# Fitting an antibody to the charged face of a phage adaptor

How does a binder grip a surface where positive charges, negative charges and a tryptophan ring all share one patch? That is the problem posed by this site on the head-tail adaptor of the Streptococcus prophage LambdaSa04. Charged groups are comfortable in water, so whatever covers them has to offer suitable partners in exchange.

The target sequence: MKIAPLSKRVFFEKRVIVKDAIGNESSQWQQLFSRWCSCKVLLETEGTTTVMVKNIHQLRFTLRYDSSIRELDSQTTRLRFEDKFYNIKAIDSLTYPQEIILIDATEEVQYANN

The starting antibody Fv, with heavy-chain and light-chain variable domains: VH: QVQLQESGPGLVKPSETLSLTCTVSGFSVSSYDLHWVRQAPGKGLEWLGVIEDKGSTYYNTPFTSRLTISVDTSKNQFSLKLSSVTAADTAVYYCARDRLSPFDHWGQGTLVTVSS VL: EIVLTQSPDFQSVTPKEKVTITCRASQSVYDDLHWYQQKPDQSPKLLIKHATTLESGIPSRFSGSGSGTDFTLTINSLEAEDAATYYCQQSTSLPLTFGQGTKLEIK

Modelled complex:
């Protein structure tokens, strides 16, 4: 498989729980780090024509191997890329061990004020 | 107080290696992406390359064969080496930091002249 | 490589007037467009980040607008200290690139 130049920037954000002065909890997105990547669009066969919202993309990010990325909790970590947010669906650090990490992510849906 | 300071020889002979060090204070070199940018006299800004917080390097295309950026975390410094210099490499060299945004802090710059 | 083209290259301006400087990208940079001010013999200074966000400590007479490929830096009431060269810079993709610069002088 050819690897595109890692020329795009992706930002990693972690959901954290913060407490106010009286103990109320809320969640915030905290910036972790950024990495240079390449990115391509994945198309799902079942949703390509009729069932998918046309503005929702699934992307595959290609990054240099990085143990801190391998160890991310995908349930509390999201990606920011080109002014959009993406929910991580899979982190593959095994296909190209110690060389490349692949991250599959789906655009976070922002329906009219969800 | 965040500071970056370039240091190194101001004069380098053609075909030799230009070597500069950026000493930083107020932050750790291991927590930021660290960049080198240069400006030829009377000209615009040219990005040379970056070393990421984890140590990976990316260089602008014309420099991929001549440029090395490295970090010394024990001294809180990072450096530039540019080999096989010519008069075209005469410029003010800046170090700068970036983490989540554009270059929010720059060094003062140091002029390097390439002349026989 | 994303080319940033600024307009104008040079402008002589009367104090208190409004100044606009444009930056056009050869392809979309989204909002990853930043503006710097550089006075003679000084390092660049960040003014506007992410197209529209004013950096802390920068006077409110500076503002930025645009997204995608067309961006504008505005100085609403020019002061003498604003005489400088202004650069746009994109951080969307490597290599990072700067516009060629716009030099402002006071009439």
């Amino acid at each position: 498989m050819k690897i595109a130049p890692l020329s795009k920037r992706v930002f990693f954000e972690k959901r954290v729980i913060v407490k106010d002065a009286i103990g109320n909890e809320s969640s915030q997105w905290q910036q972790l780090f950024s990495r240079w990547c390449s990115c391509k669009v994945l198309l799902e066969t079942e949703g390509t024509t009729t069932v998918m919202v046309k503005n929702i993309h699934q992307l595959r990010f290609t990054l240099r191997y990085d143990s801190s990325i391998r160890e991310l909790d995908s349930q509390t970590t999201r990606l920011r890329f080109e002014d959009k947010f993406y929910n991580i669906k899979a982190i593959d650090s095994l296909t190209y061990p110690q060389e490349i990490i692949l991250i599959d992510a789906t655009e976070e849906v922002q329906y009219a004020n969800n | 107080q965040v500071q970056l300071q370039e240091s190194g020889p101001g004069l380098v002979k053609p075909s030799e290696t230009l070597s500069l060090t950026c000493t930083v204070s107020g932050f750790s070199v291991s927590s930021y992406d660290l960049h080198w940018v240069r400006q030829a006299p009377g000209k615009g800004l040219e990005w040379l390359g970056v070393i990421e917080d984890k140590g990976s390097t990316y260089y602008n295309t014309p420099f991929t064969s001549r440029l090395t950026i490295s970090v010394d975390t024990s001294k809180n410094q990072f450096s530039l080496k540019l080999s096989s210099v010519t008069a075209a490499d005469t410029a003010v060299y800046y170090c700068a930091r970036d983490r989540l945004s554009p270059f929010d802090h720059w060094g003062q710059g140091t002029l390097v002249t390439v002349s026989s | 490589e994303i080319v940033l083209t600024q307009s104008p290259d040079f402008q002589s301006v009367t104090p208190k007037e409004k100044v606009t400087i444009t930056c056009r990208a050869s392809q979309s940079v989204y909002d990853d467009l930043h503006w710097y001010q550089q006075k003679p013999d000084q390092s660049p200074k960040l003014l506007i980040k992410h197209a529209t966000t004013l950096e802390s400590g920068i006077p409110s007479r500076f503002s930025g607008s645009g997204s995608g490929t067309d961006f504008t830096l505005t100085i609403n009431s020019l002061e003498a200290e604003d005489a400088a060269t202004y650069y746009c810079q994109q951080s969307t993709s490597l290599p990072l690139t700067f516009g060629q610069g716009t030099k402002l002088e006071i009439k």

Numbering runs sequentially along each chain rather than following an antibody scheme. All structures and binding effects here are computed predictions, and none has been measured.

The target's strands present Lys8, Arg9, Arg35, Trp36 and Arg64, while its loops carry Asp66, Glu82 and Asp83. At the outset, heavy-chain Asp33 and Asp98 form salt bridges with target Arg9, and heavy-chain Asp53 pairs with target Arg35. Each variant is made from, and compared with, the best design so far, called the baseline.

## Around the target's Trp36

Heavy-chain Y58F together with light-chain L94Y greatly weakens predicted binding. In the baseline, Tyr58 in CDR-H2 rests against target Trp36 and Arg64. Leu94 in CDR-L3 touches the same tryptophan and target Ser7, with which it also shares a backbone hydrogen bond. The variant cannot be placed reliably on the target, so its contacts are unknown, and neither change can be blamed alone.

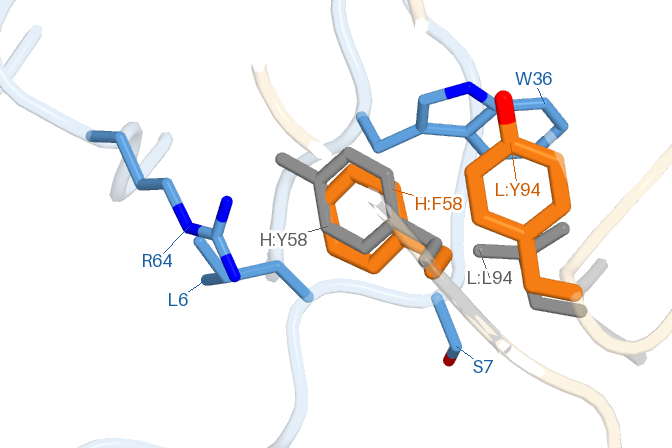
Light-chain L94Y and heavy-chain Y58F are laid onto the earlier design's pose, with old side chains gray, new ones orange, and target Leu6, Ser7, Trp36 and Arg64 blue. Dashes in these pictures mark polar contacts in a single prediction; the text goes by what most predictions agree on, which may be fewer bonds.

Scoring light-chain Y30I with L94I suggests much poorer binding. Tyr30 in CDR-L1 lies against target Glu82 and Asp83 and hydrogen-bonds to the former, which an isoleucine side chain cannot do. At position 94, isoleucine keeps leucine's size but branches nearer the backbone. Either difference could matter, but no dependable bound structure emerges to settle the question.

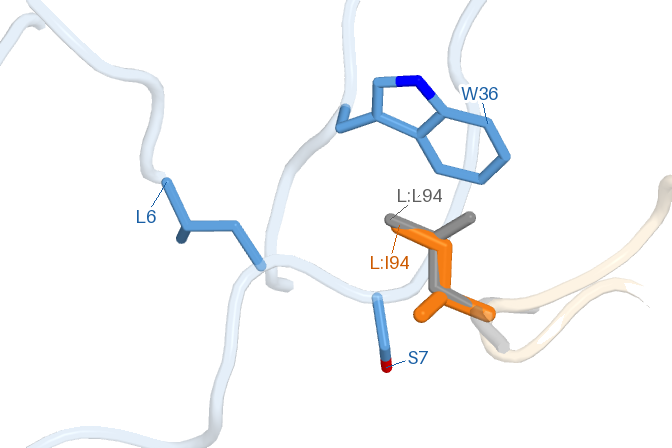
Light-chain L94I is shown with target Leu6, Ser7 and Trp36.

## CDR-L1 and the acidic loop

With light-chain D31S, predicted binding goes up. Asp31 hydrogen-bonds to target Asp83 through its backbone, but also holds a negative charge close to that acid. Ser31 keeps the backbone bond and adds another hydrogen bond to Asp83. Trading a repelling neighbor for a neutral partner probably explains the gain, and this variant becomes the baseline.

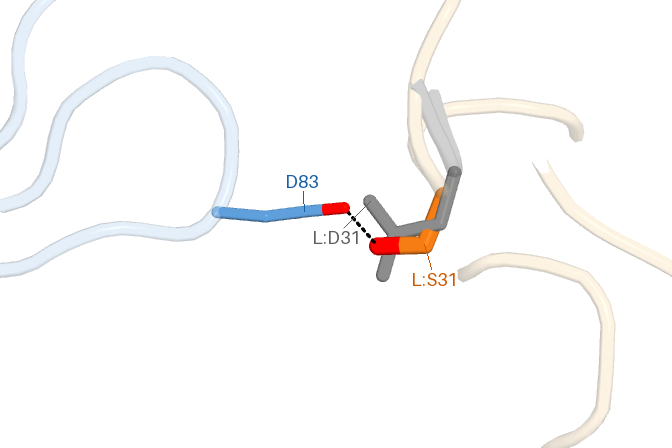
Light-chain D31S is shown with target Asp83.

Light-chain Y30K weakens modelled binding. A lysine seems a natural match for an acidic loop, yet Lys30 only leans on target Glu82 and forms no salt bridge. Tyrosine's hydrogen bond to Glu82 and its contact with target Asp83 both disappear. An opposite charge nearby apparently cannot replace a well-seated ring.

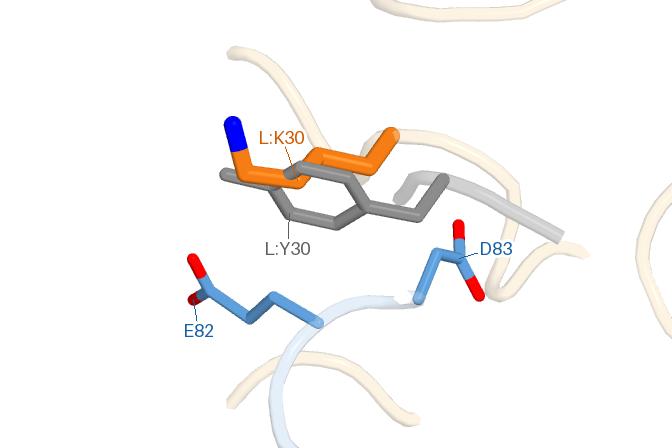
Light-chain Y30K appears beside target Glu82 and Asp83.

## CDR-H2 and the target's arginines

Scoring heavy-chain E52R, D53E and K54E together suggests poorer binding. Position 52 stays against target Trp36, but its hydrogen bond moves from that residue's backbone to the backbone of target Leu6. The salt bridge from position 53 switches from target Arg35 to Arg64, and position 54 leaves target Arg35 and Asp66 for Pro5. The antibody sits differently, which hints that this loop's charge pattern helps set its orientation.

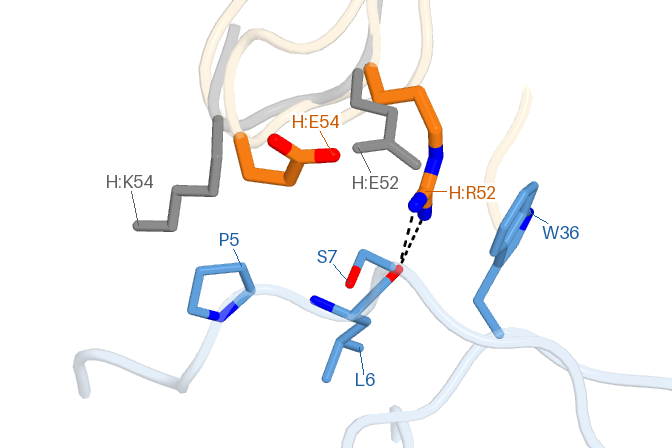
Heavy-chain E52R and K54E are shown with target Pro5, Leu6, Ser7 and Trp36, with the old binder laid onto the new pose.

## CDR-L3 along the target's Ser7 and Lys8

With light-chain L94D, computed binding drops sharply. Leucine's fit against target Ser7 and Trp36 gives way to a complex with no trustworthy arrangement. Because this change comes alone, it ties the loss to position 94. A short, charged aspartate is probably costly to strip of water and poor at covering a tryptophan ring.

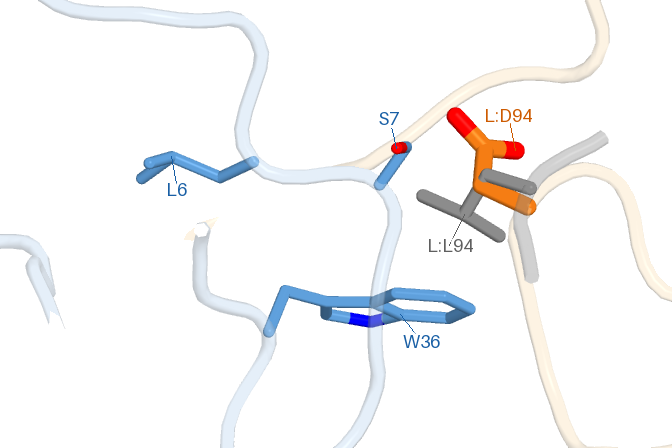
Light-chain L94D is drawn with target Leu6, Ser7 and Trp36.

Light-chain S93W weakens predicted binding. Ser93 only grazes target Ser7, Lys8 and Trp36, whereas the new tryptophan settles against Lys8. Elsewhere, light-chain Asp32 gains a salt bridge with target Arg80, but heavy-chain Glu52 loses both its packing and its hydrogen bond with target Trp36. Extra bulk on one chain seems to disturb the other's hold.

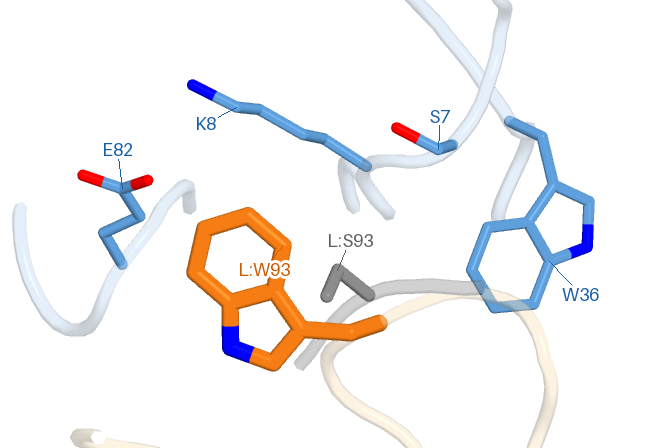
Light-chain S93W appears with target Ser7, Lys8, Trp36 and Glu82.

## Polar contacts at the target's Arg35, Glu82 and Asp83

Scoring heavy-chain K54R with light-chain S31N suggests poorer binding. Like the lysine, Arg54 touches target Arg35 and Asp66, but it brings its positive charge close to Arg35. Asn31 touches and hydrogen-bonds to target Asp83, yet lacks serine's backbone bond. Heavy-chain Ser56 also loses contact with target Arg64. These costs may outweigh the relief of a like-charge encounter between light-chain Asp32 and target Asp83.

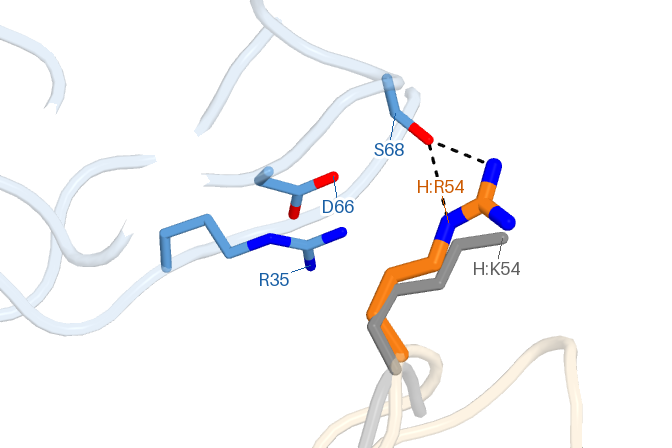
Heavy-chain K54R is shown with target Arg35, Asp66 and Ser68.

With light-chain T92F, expected binding goes down. Thr92 in CDR-L3 brushes target Ser7, Lys8, Arg9 and Trp36, while Phe92 presses against target Lys8 and Glu82. The added packing does not explain the loss, though a nonpolar ring may screen those charges from water without offering them a hydrogen bond.

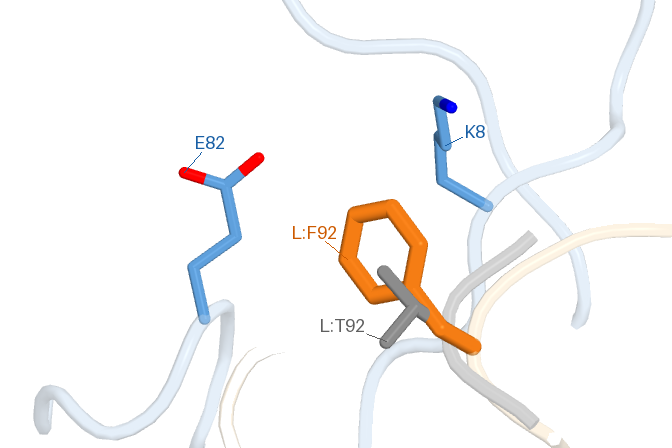
Light-chain T92F appears beside target Lys8 and Glu82.

Heavy-chain E52V combined with light-chain Y30N and T92D weakens predicted binding. Val52 hardly reaches target Trp36 and loses glutamate's hydrogen bond to its backbone. Asn30 still touches target Glu82, but gives up tyrosine's hydrogen bond and its contact with target Asp83. Asp92 gains a salt bridge with target Lys8 while approaching the like charge of Glu82. On a surface this mixed, reaching an opposite charge can also mean meeting a repelling one.

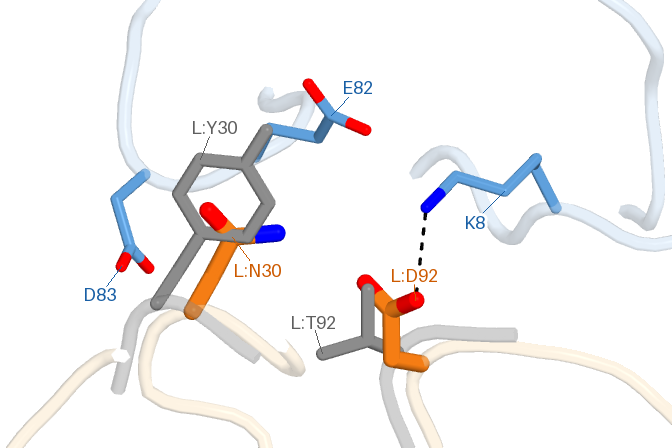
Light-chain T92D and Y30N are drawn with target Lys8, Glu82 and Asp83.

## Side-chain size at the tryptophan and the acidic loop

Scoring heavy-chain Y58W with light-chain Y30K and L94I suggests far poorer binding. These changes replace both Tyr58 and Leu94 beside target Trp36 and remove Tyr30 from target Glu82 and Asp83. The resulting complex is too uncertain to read. Y30K is already unfavorable alone, and reshaping the tryptophan's surroundings may add to the damage.

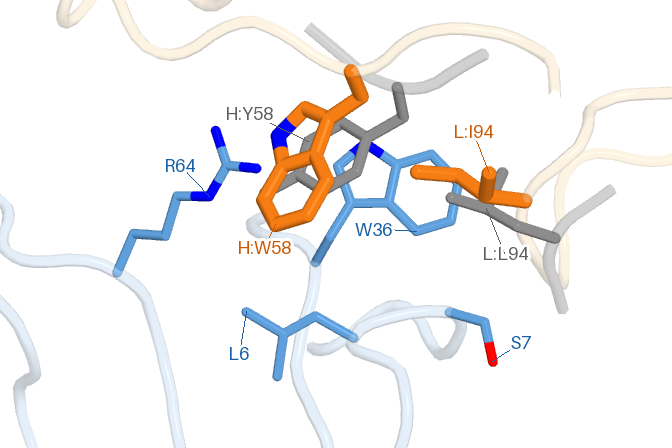
Heavy-chain Y58W and light-chain L94I are shown with target Leu6, Ser7, Trp36 and Arg64.

With light-chain S31Y, modelled binding falls. Tyr31 lies against target Asp83 but makes neither of serine's hydrogen bonds to it. Both side chains carry a hydroxyl, so placement is the likely difference: serine holds it near the backbone, tyrosine at the far end of a ring.

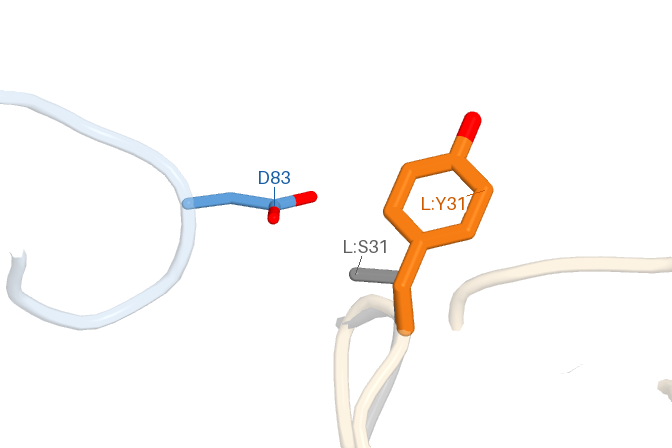
Light-chain S31Y appears beside target Asp83.

Heavy-chain K54G and L100F, together with light-chain L94F, weaken computed binding. Gly54 retains only faint contact with target Arg35 and Asp66. In CDR-H3, Leu100 rests on target Gln31, while the larger Phe100 merely skims it and target Leu32. Phe94 preserves leucine's packing and backbone bond. Elsewhere, heavy-chain Asp53 nears the like charge of target Asp66, and light-chain Asp32 pairs with target Arg80. The loss cannot be assigned to any one change.

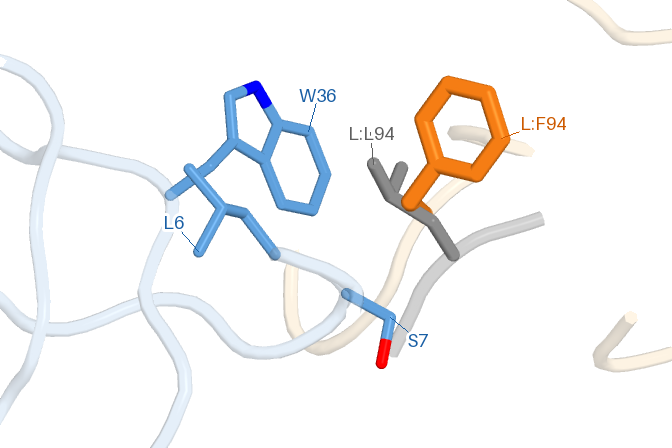
Light-chain L94F is drawn with target Leu6, Ser7 and Trp36.

## CDR-H2, CDR-H3 and CDR-L3 across the strands

Scoring heavy-chain K54S with light-chain S91G suggests better binding. Ser54 has only glancing contact with target Arg35 and Asp66, where lysine packs against both. Gly91 in CDR-L3, like the serine it replaces, scarcely reaches target Arg9 and Trp36. No new contact explains the gain. Removing a positive charge near Arg35 may help, although the unfavorable variants containing K54E and K54G remove it too, alongside other changes. Both K54S and S91G enter the baseline.

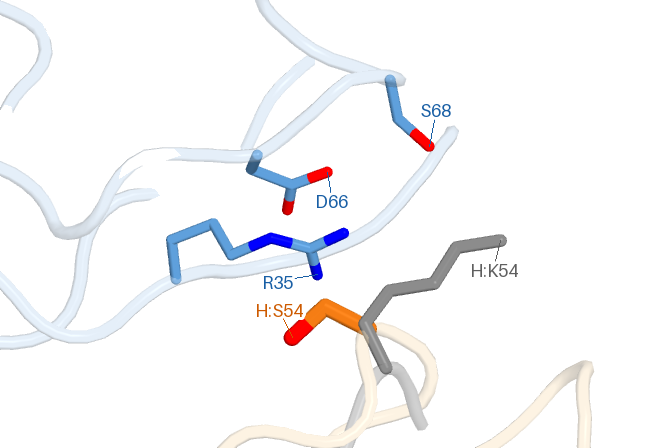
Heavy-chain K54S is shown with target Arg35, Asp66 and Ser68.

With heavy-chain D98E and S101L plus light-chain L94R, predicted binding falls steeply. In CDR-H3, Glu98 keeps the salt bridge with target Arg9, while Leu101 finds no stable partner in place of serine's slight contact with target Arg9 and Phe11. Arg94 retains leucine's contacts and adds a hydrogen bond to the backbone of target Leu6. These contacts do not account for so large a loss. A penalty for burying charge at position 94 would agree with L94D, but remains an inference.

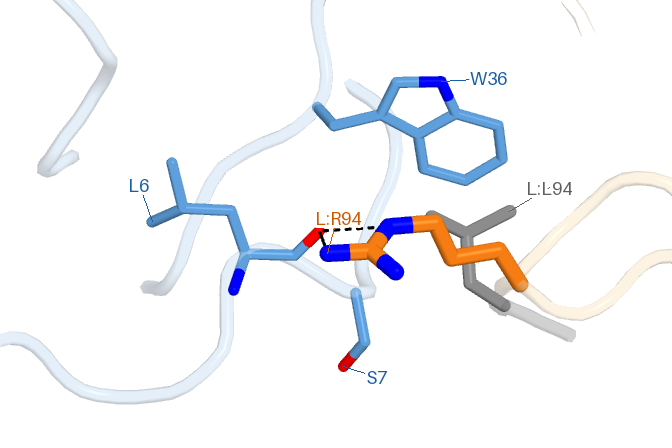
Light-chain L94R appears with target Leu6, Ser7 and Trp36.

Heavy-chain S54N, Y58L and L100T together improve predicted binding. Asn54 reaches further than serine, packing against target Arg35 and hydrogen-bonding to target Asp66 without adding charge. Leu58 keeps tyrosine's contact with target Trp36 but not with Arg64. Thr100 trades leucine's packing for a light touch on target Phe11 and Gln31, and light-chain Thr92 loses a backbone hydrogen bond with target Arg9. Asparagine's new contacts plausibly contribute, but no variant isolates them. All three changes are carried forward.

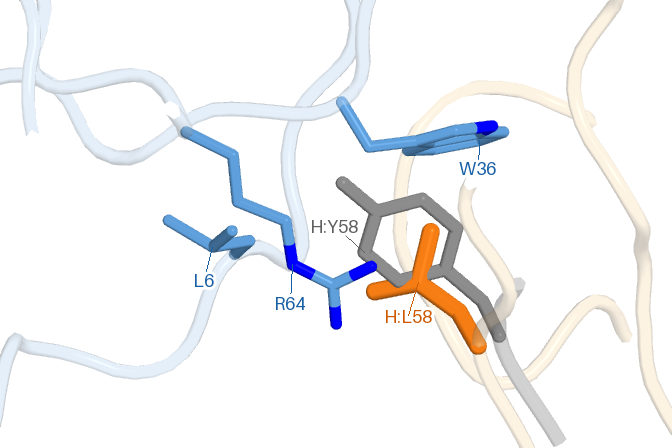
Heavy-chain Y58L is drawn with target Leu6, Trp36 and Arg64.

## The whole interface

This last variant is the best overall, with far better predicted binding than the start. It differs from the start by light-chain D31S and S91G and heavy-chain K54N, Y58L and L100T.

Its sequence: VH: QVQLQESGPGLVKPSETLSLTCTVSGFSVSSYDLHWVRQAPGKGLEWLGVIEDNGSTLYNTPFTSRLTISVDTSKNQFSLKLSSVTAADTAVYYCARDRTSPFDHWGQGTLVTVSS VL: EIVLTQSPDFQSVTPKEKVTITCRASQSVYSDLHWYQQKPDQSPKLLIKHATTLESGIPSRFSGSGSGTDFTLTINSLEAEDAATYYCQQGTSLPLTFGQGTKLEIK

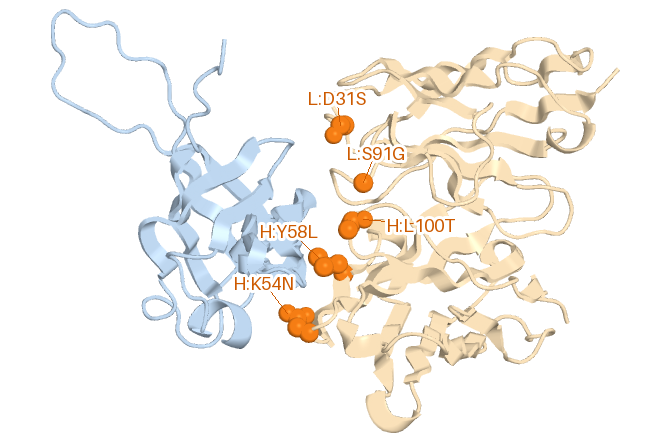
The final complex shows the target in pale blue and the binder in pale orange, with side chains that differ from the start as orange spheres.

The predictions favor acids facing the target's Arg9 and Arg35: heavy-chain Asp33 and Asp98 at the first, and heavy-chain Asp53 at the second. Around target Trp36 they favor moderately sized nonpolar side chains, namely heavy-chain Leu58 and light-chain Leu94 and Leu96, joined by heavy-chain Glu52, which bonds to the tryptophan's backbone. The preferred design also holds the target's backbone at Ser7 through light-chain Leu94, and at Gln31 and Leu32 through heavy-chain Arg99, while the backbone of heavy-chain Thr57 bonds to target Arg64.

At the target's acidic loops, the predictions favor neutral hydrogen-bond donors: light-chain Tyr30 for Glu82, light-chain Ser31 for Asp83 and, less certainly, heavy-chain Asn54 for Asp66. They argue against an acid or a ring at light-chain position 31, bulky aromatics at light-chain positions 92 and 93, and wholesale reshuffling of the charges in CDR-H2. Light-chain Leu94 is best left in place, since every variant that replaces it is predicted to bind less well.